Biochemist: This site on a glutaredoxin from Pseudomonadota mixes greasy side chains with charged ones and exposed loop backbone. How does an antibody cover the former without burying polar groups unpartnered?

The target is: MSDITLYTSSTCPYCHAAKSLLTQRGLGFTEIDVSTNPAARAEAQARSQRRTVPQIFAGEQHIGGFDDLQAWFAKQG

The starting antibody Fv is: VH: EVQLVESGGGVVQPGGSLRLSCAASGFDIYYYFIHWVRQAPGKGLEWVSVIRGLGNIIYYADSVKGRFSISRDDSKNSLYLQMNSLRTEDTALYYCAKLNHEIDIEDGKINYPMDVWGQGTTVTVSS VL: QSVLTQPPSASGTPGQRVTISCSGSSSKFASNYVNWYQQLPGTAPKLLIYSNDERPSGVPDRFSGSKSGTSASLAISGLQSEDEADYYCAALESSYTVVFGGGTKLTVL

Modelled complex:
């Protein structure tokens, strides 16, 4: 099972939604808070090619944001 | 598919009450910001209220504070707008809308792109 | 409650480029993102542009948005008869609350 990585910020309602959904599904995750960390912000943008949070990865696979996380679970069955 | 369906509109006299419903399908309403937006006949869009179950977030426009209350029934994947002390200026088509919320990595700005709308339910307040 | 300022009407002929402006007087507007909604006659609004200049999936690239300071703009190139609609800008007024513009009725000749 791929490790889940979540790029978040401190005042991000759909980051909270993503964490809540992952927890509900029994999945662990590593959270990388970009709010006070310029290197984390650069990393999130470089990996995702997006300028927003949340950004969610399963291993190296870019899942996307919260709507994409729900779609990703639907594909997993 | 993702849908919102409003219901509960009708005709009432000033001072009366109505309860509007917004039923969601294709997504779990608990996680999302859902807005009520109204449109008076021949007029523009006016934001009314917002709710998200996760975190119990609720806000109202000043024009409706103290008269309208919003609630949810997660078992029915639905929201309700209880409208009391209705006035003629509350006459409008009432929509509920799902927000596709994004936060900019660099500056933390919040954007509320309302990307799913119901068809609306009509409220008429007249004597 | 404040209202974003839009011209009440605009018009053009098929093939033309039309722009619709949106302005706010507050410092919040200058620092916040603007969304645009299209409302076809008798229908619910539809998200057209978000975050000033982003198009949702399914919106043609002839629709574009921009924002500079206190002014935002929606541009429609290659105008078509089906573009006849009301157009609204929207922005945050506070943390989770939204303000809409007064709307622009676009007529296509």
């Amino acid at each position: 099972m791929s490790d889940i990585t979540l790029y978040t910020s401190s005042t991000c309602p759909y980051c909270h939604a993503a964490k809540s959904l992952l927890t509900q599904r029994g999945l662990g995750f590593t959270e990388i808070d970009v709010s006070t960390n310029p290197a984390a912000r650069a990393e999130a943008q470089a990996r995702s090619q997006r300028r927003t949070v949340p950004q969610i990865f399963a291993g190296e696979q870019h899942i996307g944001g919260f709507d994409d996380l729900q779609a990703w679970f639907a594909k997993q069955g | 598919e993702v849908q919102l369906v409003e219901s509960g509109g009708g005709v009432v006299q000033p001072g009366g009450s109505l309860r509007l419903s917004c039923a969601a399908s294709g997504f779990d309403i608990y996680y999302y910001f859902i807005h009520w937006v109204r449109q008076a006949p021949g007029k523009g869009l006016e934001w009314v209220s917002v709710i998200r179950g996760l975190g119990n977030i609720i806000y109202y426009a000043d024009s409706v504070k103290g008269r309208f209350s919003i609630s949810r029934d997660d078992s029915k994947n639905s929201l309700y707008l209880q409208m009391n002390s209705l006035r003629t200026e509350d006459t409008a088509l009432y929509y509920c809308a799902k927000l596709n919320h994004e936060i900019d990595i660099e500056d933390g700005k919040i954007n509320y792109p309302m990307d799913v709308w119901g068809q609306g339910t009509t409220v008429t307040v007249s004597s | 409650q404040s209202v974003l300022t839009q011209p009440p009407s605009a018009s053009g002929t098929p093939g033309q480029r039309v722009t619709i402006s949106c302005s706010g007087s507050s410092s919040k507007f200058a620092s916040n993102y603007v969304n645009w909604y299209q409302q076809l006659p008798g229908t619910a609004p539809k998200l057209l542009i978000y975050s000033n200049d982003e198009r949702p999936s399914g919106v043609p690239d002839r629709f574009s948005g921009s924002k500079s300071g206190t002014s935002a703009s929606l541009a429609i190139s290659g105008l078509q008869s089906e573009d006849e609609a009301d157009y609204y800008c929207a922005a945050l007024e506070s943390s989770y609350t939204v303000v809409f513009g007064g709307g622009t009725k676009l007529t296509v000749l």

Structural biologist: We can compare variants, though their structures and binding effects all come from computation rather than measurement. Numbering is sequential along each chain. H: and L: mark the antibody's heavy and light chains, and target residues have no prefix.

Biochemist: What does H:Ile103→Leu/L:Ser51→Tyr do, in CDR-H3 and CDR-L2?

Structural biologist: It ranks lower than the start. H:Ile103 lies against Cys12 and pairs backbones with Val53, while L:Ser51 only grazes Arg51. The variant has no reliable pose, and either edit could be responsible.

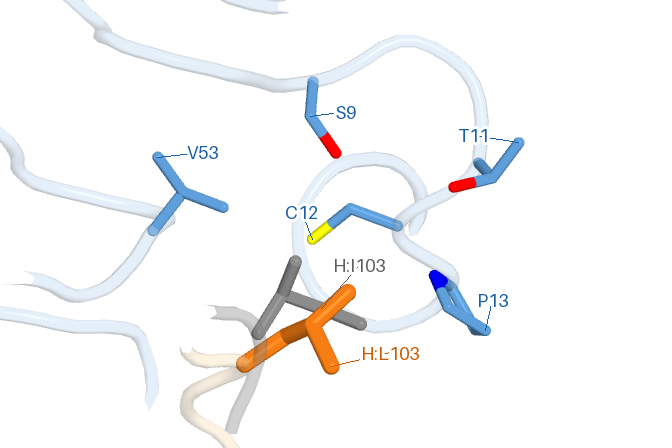
H:Ile103→Leu near target Cys12 and Val53, with the old side chain gray, the new one orange and target residues blue. In every panel, a dashed line is a polar contact in that particular model; some don't hold up in repeat predictions, and the text doesn't count them.

Biochemist: And H:Asn111→Tyr, in CDR-H3?

Structural biologist: That is expected to hurt. The asparagine has no lasting target contact to lose, so the contacts don't explain why the pose becomes uncertain.

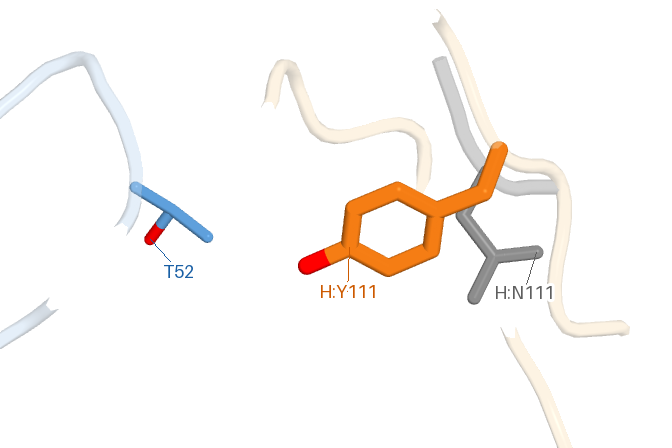
H:Asn111→Tyr near target Thr52.

Biochemist: How about H:Tyr31→Ser, in CDR-H1?

Structural biologist: Serine is predicted to diminish binding. Tyrosine rests on helical Ala17 and Phe66 and hydrogen-bonds to Gln24. No dependable pose emerges with serine, which keeps a hydroxyl but probably lacks the reach and surface.

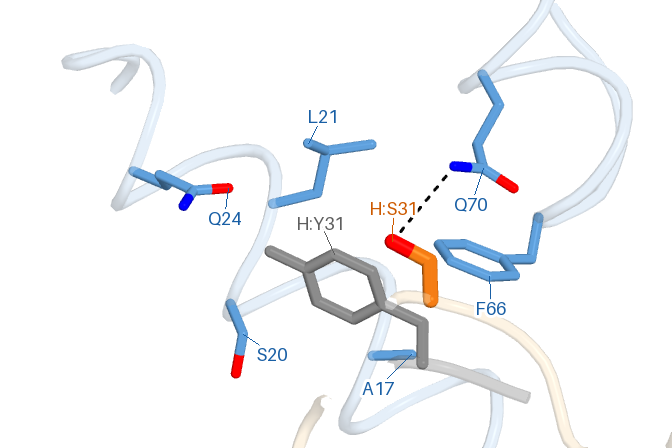
H:Tyr31→Ser near target Ala17, Gln24 and Phe66.

Biochemist: And H:Tyr31→Gln?

Structural biologist: It also ranks lower, with an unsettled pose. Glutamine is longer than serine and can hydrogen-bond, so I infer that the ring's broad face matters. The start remains the running best.

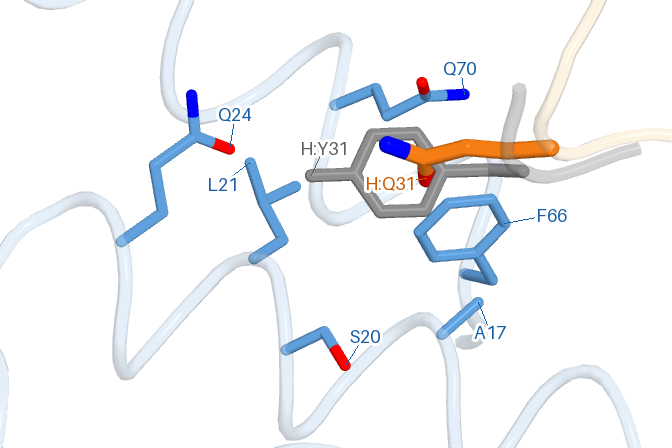
H:Tyr31→Gln near target Ala17, Gln24 and Phe66.

Biochemist: What of H:Leu54→Phe/H:Ile105→Tyr, in CDR-H2 and CDR-H3?

Structural biologist: The pair is expected to hurt. H:Leu54 meets His16, Ala17 and Ser20; H:Ile105 nestles among Arg41, Gln45, Thr52 and Val53 and pairs backbones with Arg51. Either ring might crowd its site, but the variant's placement is too uncertain to tell.

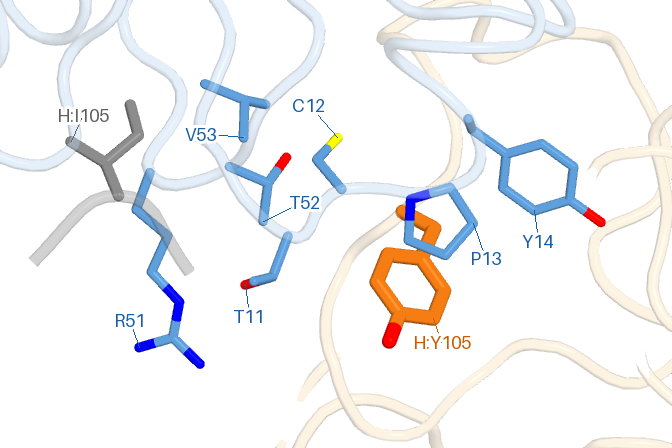
H:Ile105→Tyr overlaid on the earlier design's pose, near target Arg51, Thr52 and Val53.

Biochemist: How does H:Tyr32→Leu/H:Glu106→Phe fare, in CDR-H1 and CDR-H3?

Structural biologist: It ranks higher and becomes the running best. Leucine retains tyrosine's contact with Tyr14 and Phe66 but drops its hydrogen bonds to Asp67 and Gln70, while H:Asp28 gains a backbone hydrogen bond to Gln70. Phenylalanine gives up glutamate's Arg41 salt bridge and Gln45 hydrogen bond, and just brushes Arg51. Those lost bonds may barely repay the cost of shedding water, though neither edit can be credited alone.

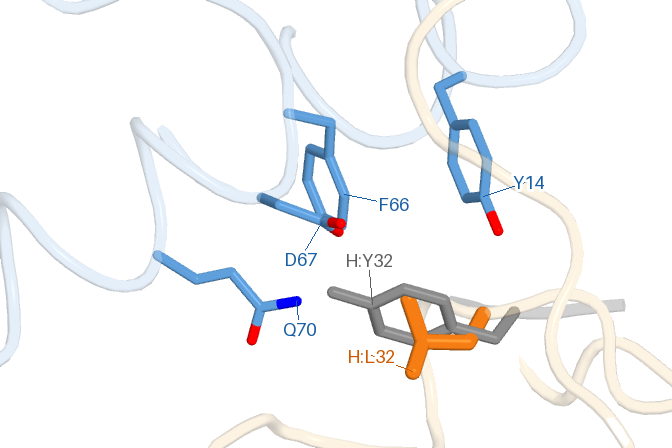
H:Tyr32→Leu near target Tyr14, Phe66, Asp67 and Gln70.

Biochemist: What about H:Leu99→Val, in CDR-H3?

Structural biologist: This is predicted to boost binding greatly, and it carries forward. Both residues make a backbone hydrogen bond to Tyr14, and neighboring H:Asn100 now touches Asp67. That hardly explains so large a gain; perhaps the shorter, beta-branched valine seats the loop better.

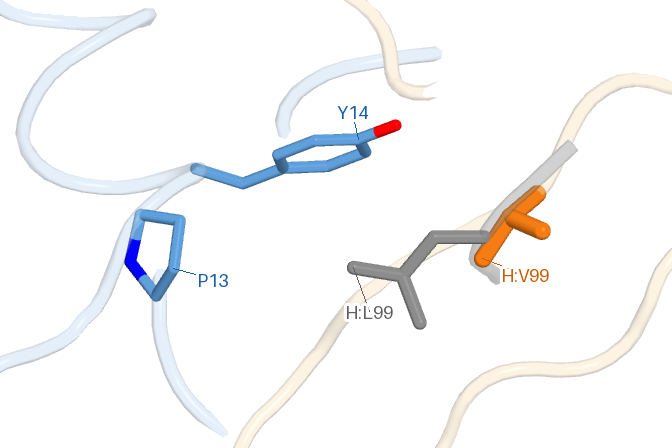
H:Leu99→Val near target Pro13 and Tyr14.

Biochemist: And H:Arg52→Met, in CDR-H2?

Structural biologist: Methionine is expected to help, and joins the running best. Arginine touches Pro13 and hydrogen-bonds to its backbone. Methionine loses that bond but spans both Pro13 and Tyr14, whose rings plausibly prefer a flexible, nonpolar neighbor to a charge.

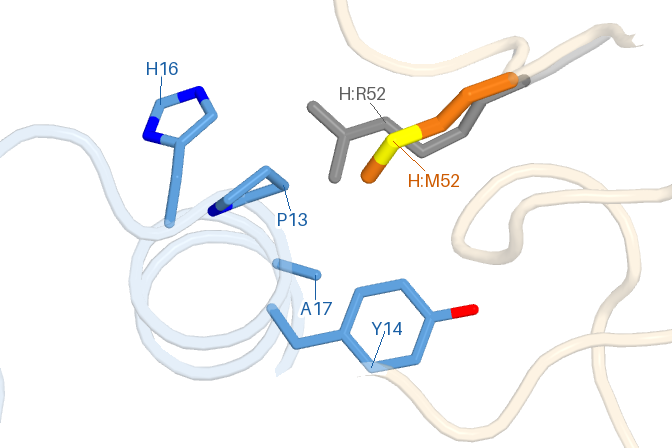
H:Arg52→Met near target Pro13 and Tyr14.

Biochemist: What happens with H:His101→Leu/H:Asn111→Tyr, both in CDR-H3?

Structural biologist: Together they rank higher, and both are kept. Leucine takes over histidine's contact with Pro13 and Tyr14, offering a greasier surface. Tyrosine settles against Thr52, which asparagine only skims, and L:Tyr96 now reaches Pro13. Since H:Asn111→Tyr alone ranks lower in the starting design, either leucine outweighs it or the changed surroundings suit it.

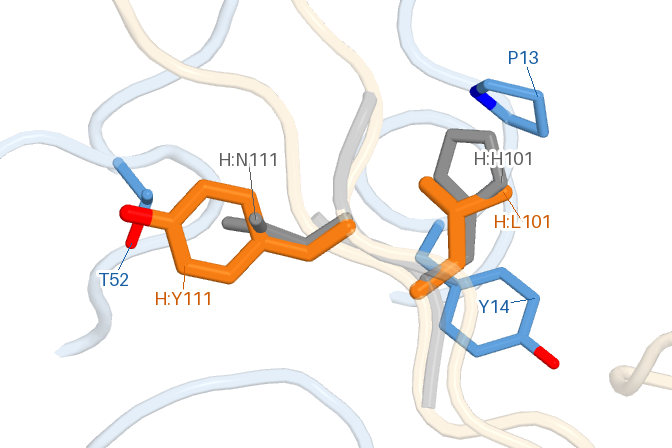
H:His101→Leu/H:Asn111→Tyr near target Pro13, Tyr14 and Thr52.

Biochemist: And H:Glu102→Gln, in the same loop?

Structural biologist: It ranks about level, so glutamate stays. Both touch Thr52 and hydrogen-bond to it, suggesting that the charge adds little.

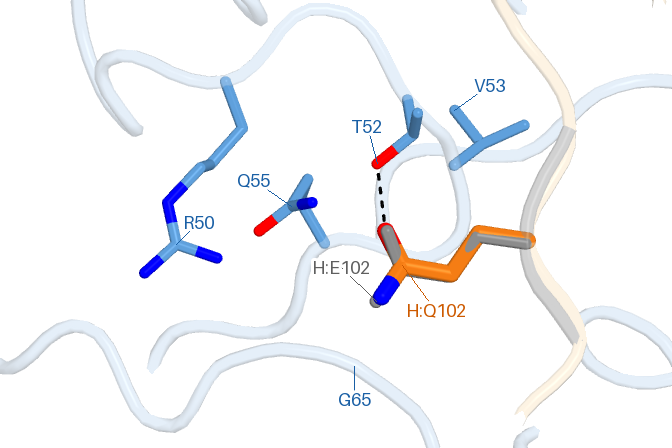
H:Glu102→Gln near target Arg50 and Thr52.

Biochemist: How about H:Ile103→Tyr?

Structural biologist: Predicted binding diminishes. Tyrosine preserves the Cys12 contact and backbone pairing with Val53, adds packing against Ser9 and Val53, and hydrogen-bonds to Thr11. The contacts don't explain the decline, although fitting a large ring here might cause strain.

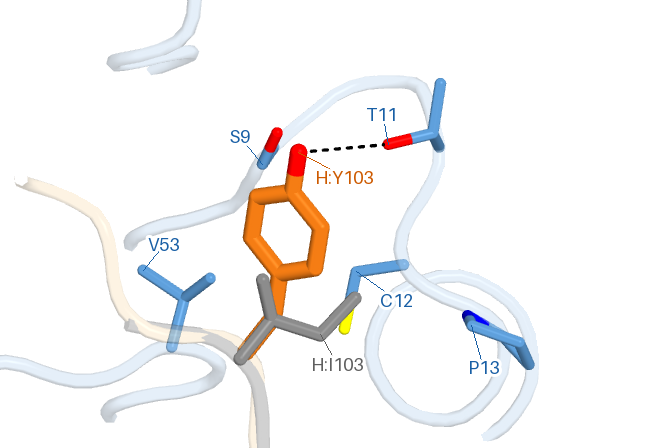
H:Ile103→Tyr near target Ser9, Thr11, Cys12 and Val53.

Biochemist: And H:Ile105→Val?

Structural biologist: Expected binding is essentially unchanged, and isoleucine stays. Valine still touches Val34, Arg41 and Val53 and pairs backbones with Arg51, but loses packing against Arg51 and Thr52. A new salt bridge from H:Asp107 to Arg51 may compensate.

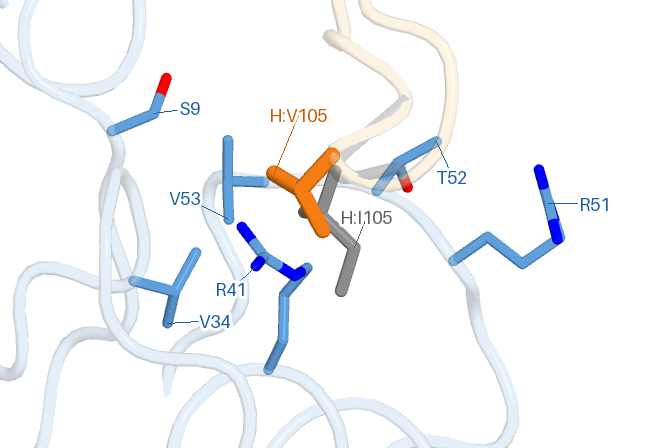
H:Ile105→Val near target Val34, Arg41, Arg51 and Val53.

Biochemist: What does H:Leu101→Arg/H:Ile103→Val do?

Structural biologist: It ranks far lower than the running best, and no credible pose forms. Arginine would bring charge where leucine covers Pro13 and Tyr14, while valine would offer Cys12 less surface than isoleucine does. Either could contribute.

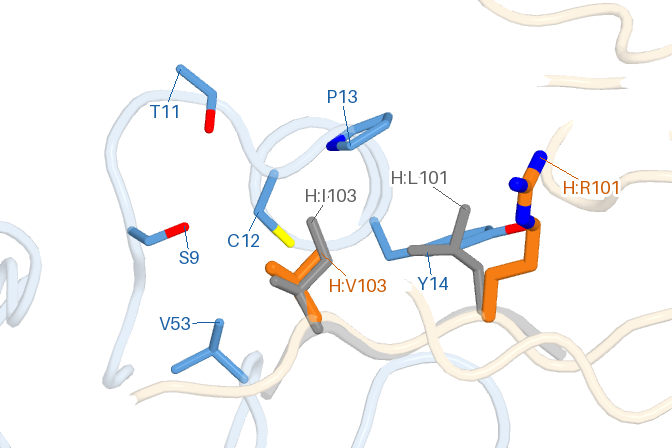
H:Leu101→Arg/H:Ile103→Val near target Cys12, Pro13, Tyr14 and Val53.

Biochemist: And H:Asp28→Phe/H:Tyr31→Trp, in CDR-H1?

Structural biologist: They rank much the same as the running best and aren't adopted. H:Phe28 keeps the bond to Gln70, which uses backbone. Tryptophan, like tyrosine, covers Ala17, Ser20, Leu21 and Phe66, but it leans on Gln24 and hydrogen-bonds to Ser20 instead. H:Met52 loses touch with Pro13. The result fits a preference for a ring at H:31.

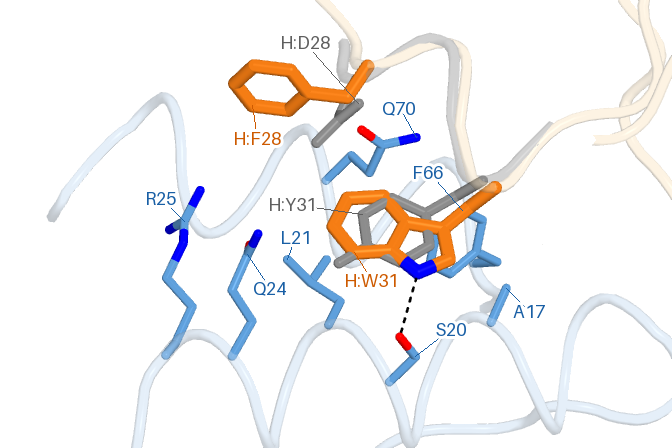
H:Asp28→Phe/H:Tyr31→Trp near target Ser20, Gln24, Phe66 and Gln70.

Biochemist: What about H:Ile103→Val/H:Asp104→Val?

Structural biologist: That is expected to hurt badly. It removes the aspartate that salt-bridges Arg51 and shortens the side chain against Cys12, leaving the pose unresolved. Both variants containing H:Val103 rank far lower, but neither isolates it.

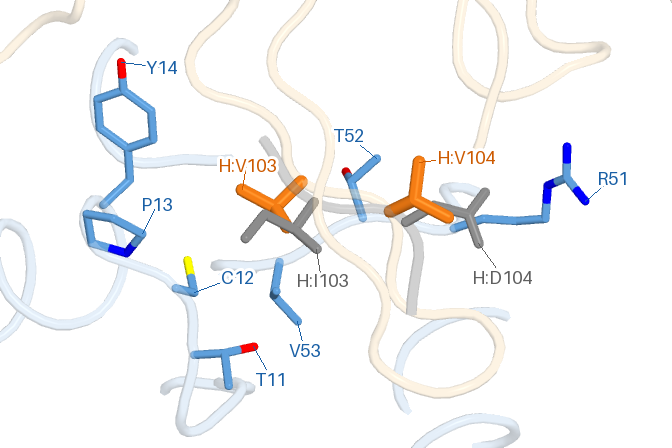
H:Ile103→Val/H:Asp104→Val near target Cys12, Arg51 and Val53.

Biochemist: And H:Leu32→Phe/H:Ile105→Tyr?

Structural biologist: This is predicted to diminish binding sharply, with no trustworthy pose. Rings replace the leucine against Tyr14 and Phe66 and the isoleucine among Val34, Arg41 and Val53. I suspect crowding at H:105, where tyrosine accompanies a lower rank in both pairings, but it never appears alone.

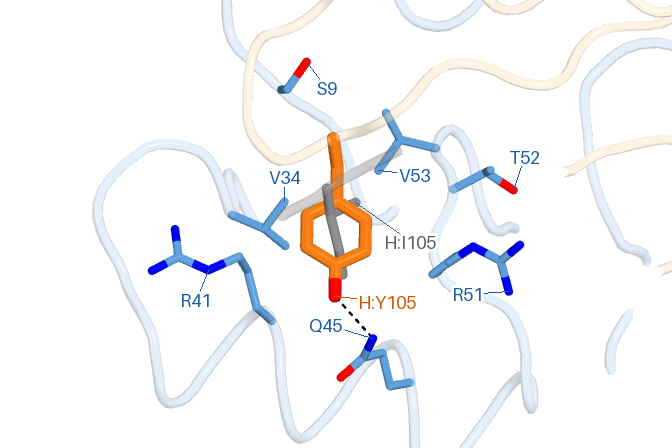
H:Ile105→Tyr near target Val34, Arg41, Arg51 and Val53.

Biochemist: Which design is best overall?

Structural biologist: The one carrying H:Tyr32→Leu/H:Arg52→Met/H:Leu99→Val/H:His101→Leu/H:Glu106→Phe/H:Asn111→Tyr. It ranks far higher than the start, with a confidently predicted interface in which H:Phe106 now lies against Arg41, Gln45 and Arg51.

Its sequence is: VH: EVQLVESGGGVVQPGGSLRLSCAASGFDIYYLFIHWVRQAPGKGLEWVSVIMGLGNIIYYADSVKGRFSISRDDSKNSLYLQMNSLRTEDTALYYCAKVNLEIDIFDGKIYYPMDVWGQGTTVTVSS VL: QSVLTQPPSASGTPGQRVTISCSGSSSKFASNYVNWYQQLPGTAPKLLIYSNDERPSGVPDRFSGSKSGTSASLAISGLQSEDEADYYCAALESSYTVVFGGGTKLTVL

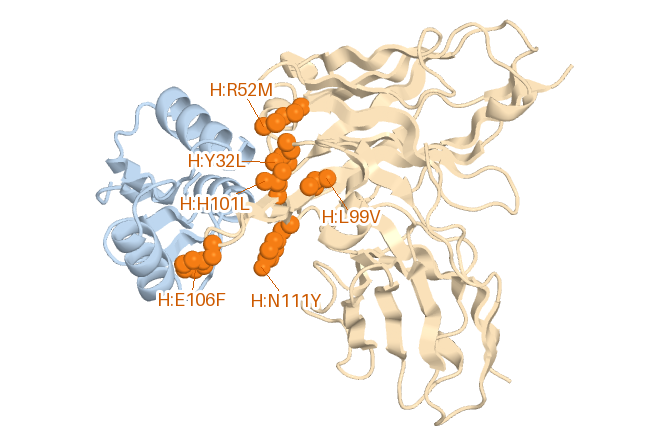
The whole final complex, with the target pale blue, the antibody pale orange and side chains that differ from the start as orange spheres.

Biochemist: So what does this target want?

Structural biologist: The predictions favor nonpolar cover over Pro13, Tyr14 and Phe66, supplied by H:Leu32, H:Phe33, H:Met52 and H:Leu101. They favor an aromatic at H:31 against Ala17 and Phe66, and valine over leucine at H:99.

Along the loop from Arg51 to Val53, they favor backbone pairing, with isoleucine at H:103 and isoleucine or valine at H:105. Glutamate or glutamine at H:102 serves Thr52. The best design also retains salt bridges from H:Asp104 to Arg51 and H:Lys98 to Asp67, though neither is tested alone.

They argue against serine or glutamine at H:31 and tyrosine at H:103. Less certainly, because these edits come in pairs, they discourage arginine at H:101, leucine or valine at H:103, valine at H:104 and tyrosine at H:105.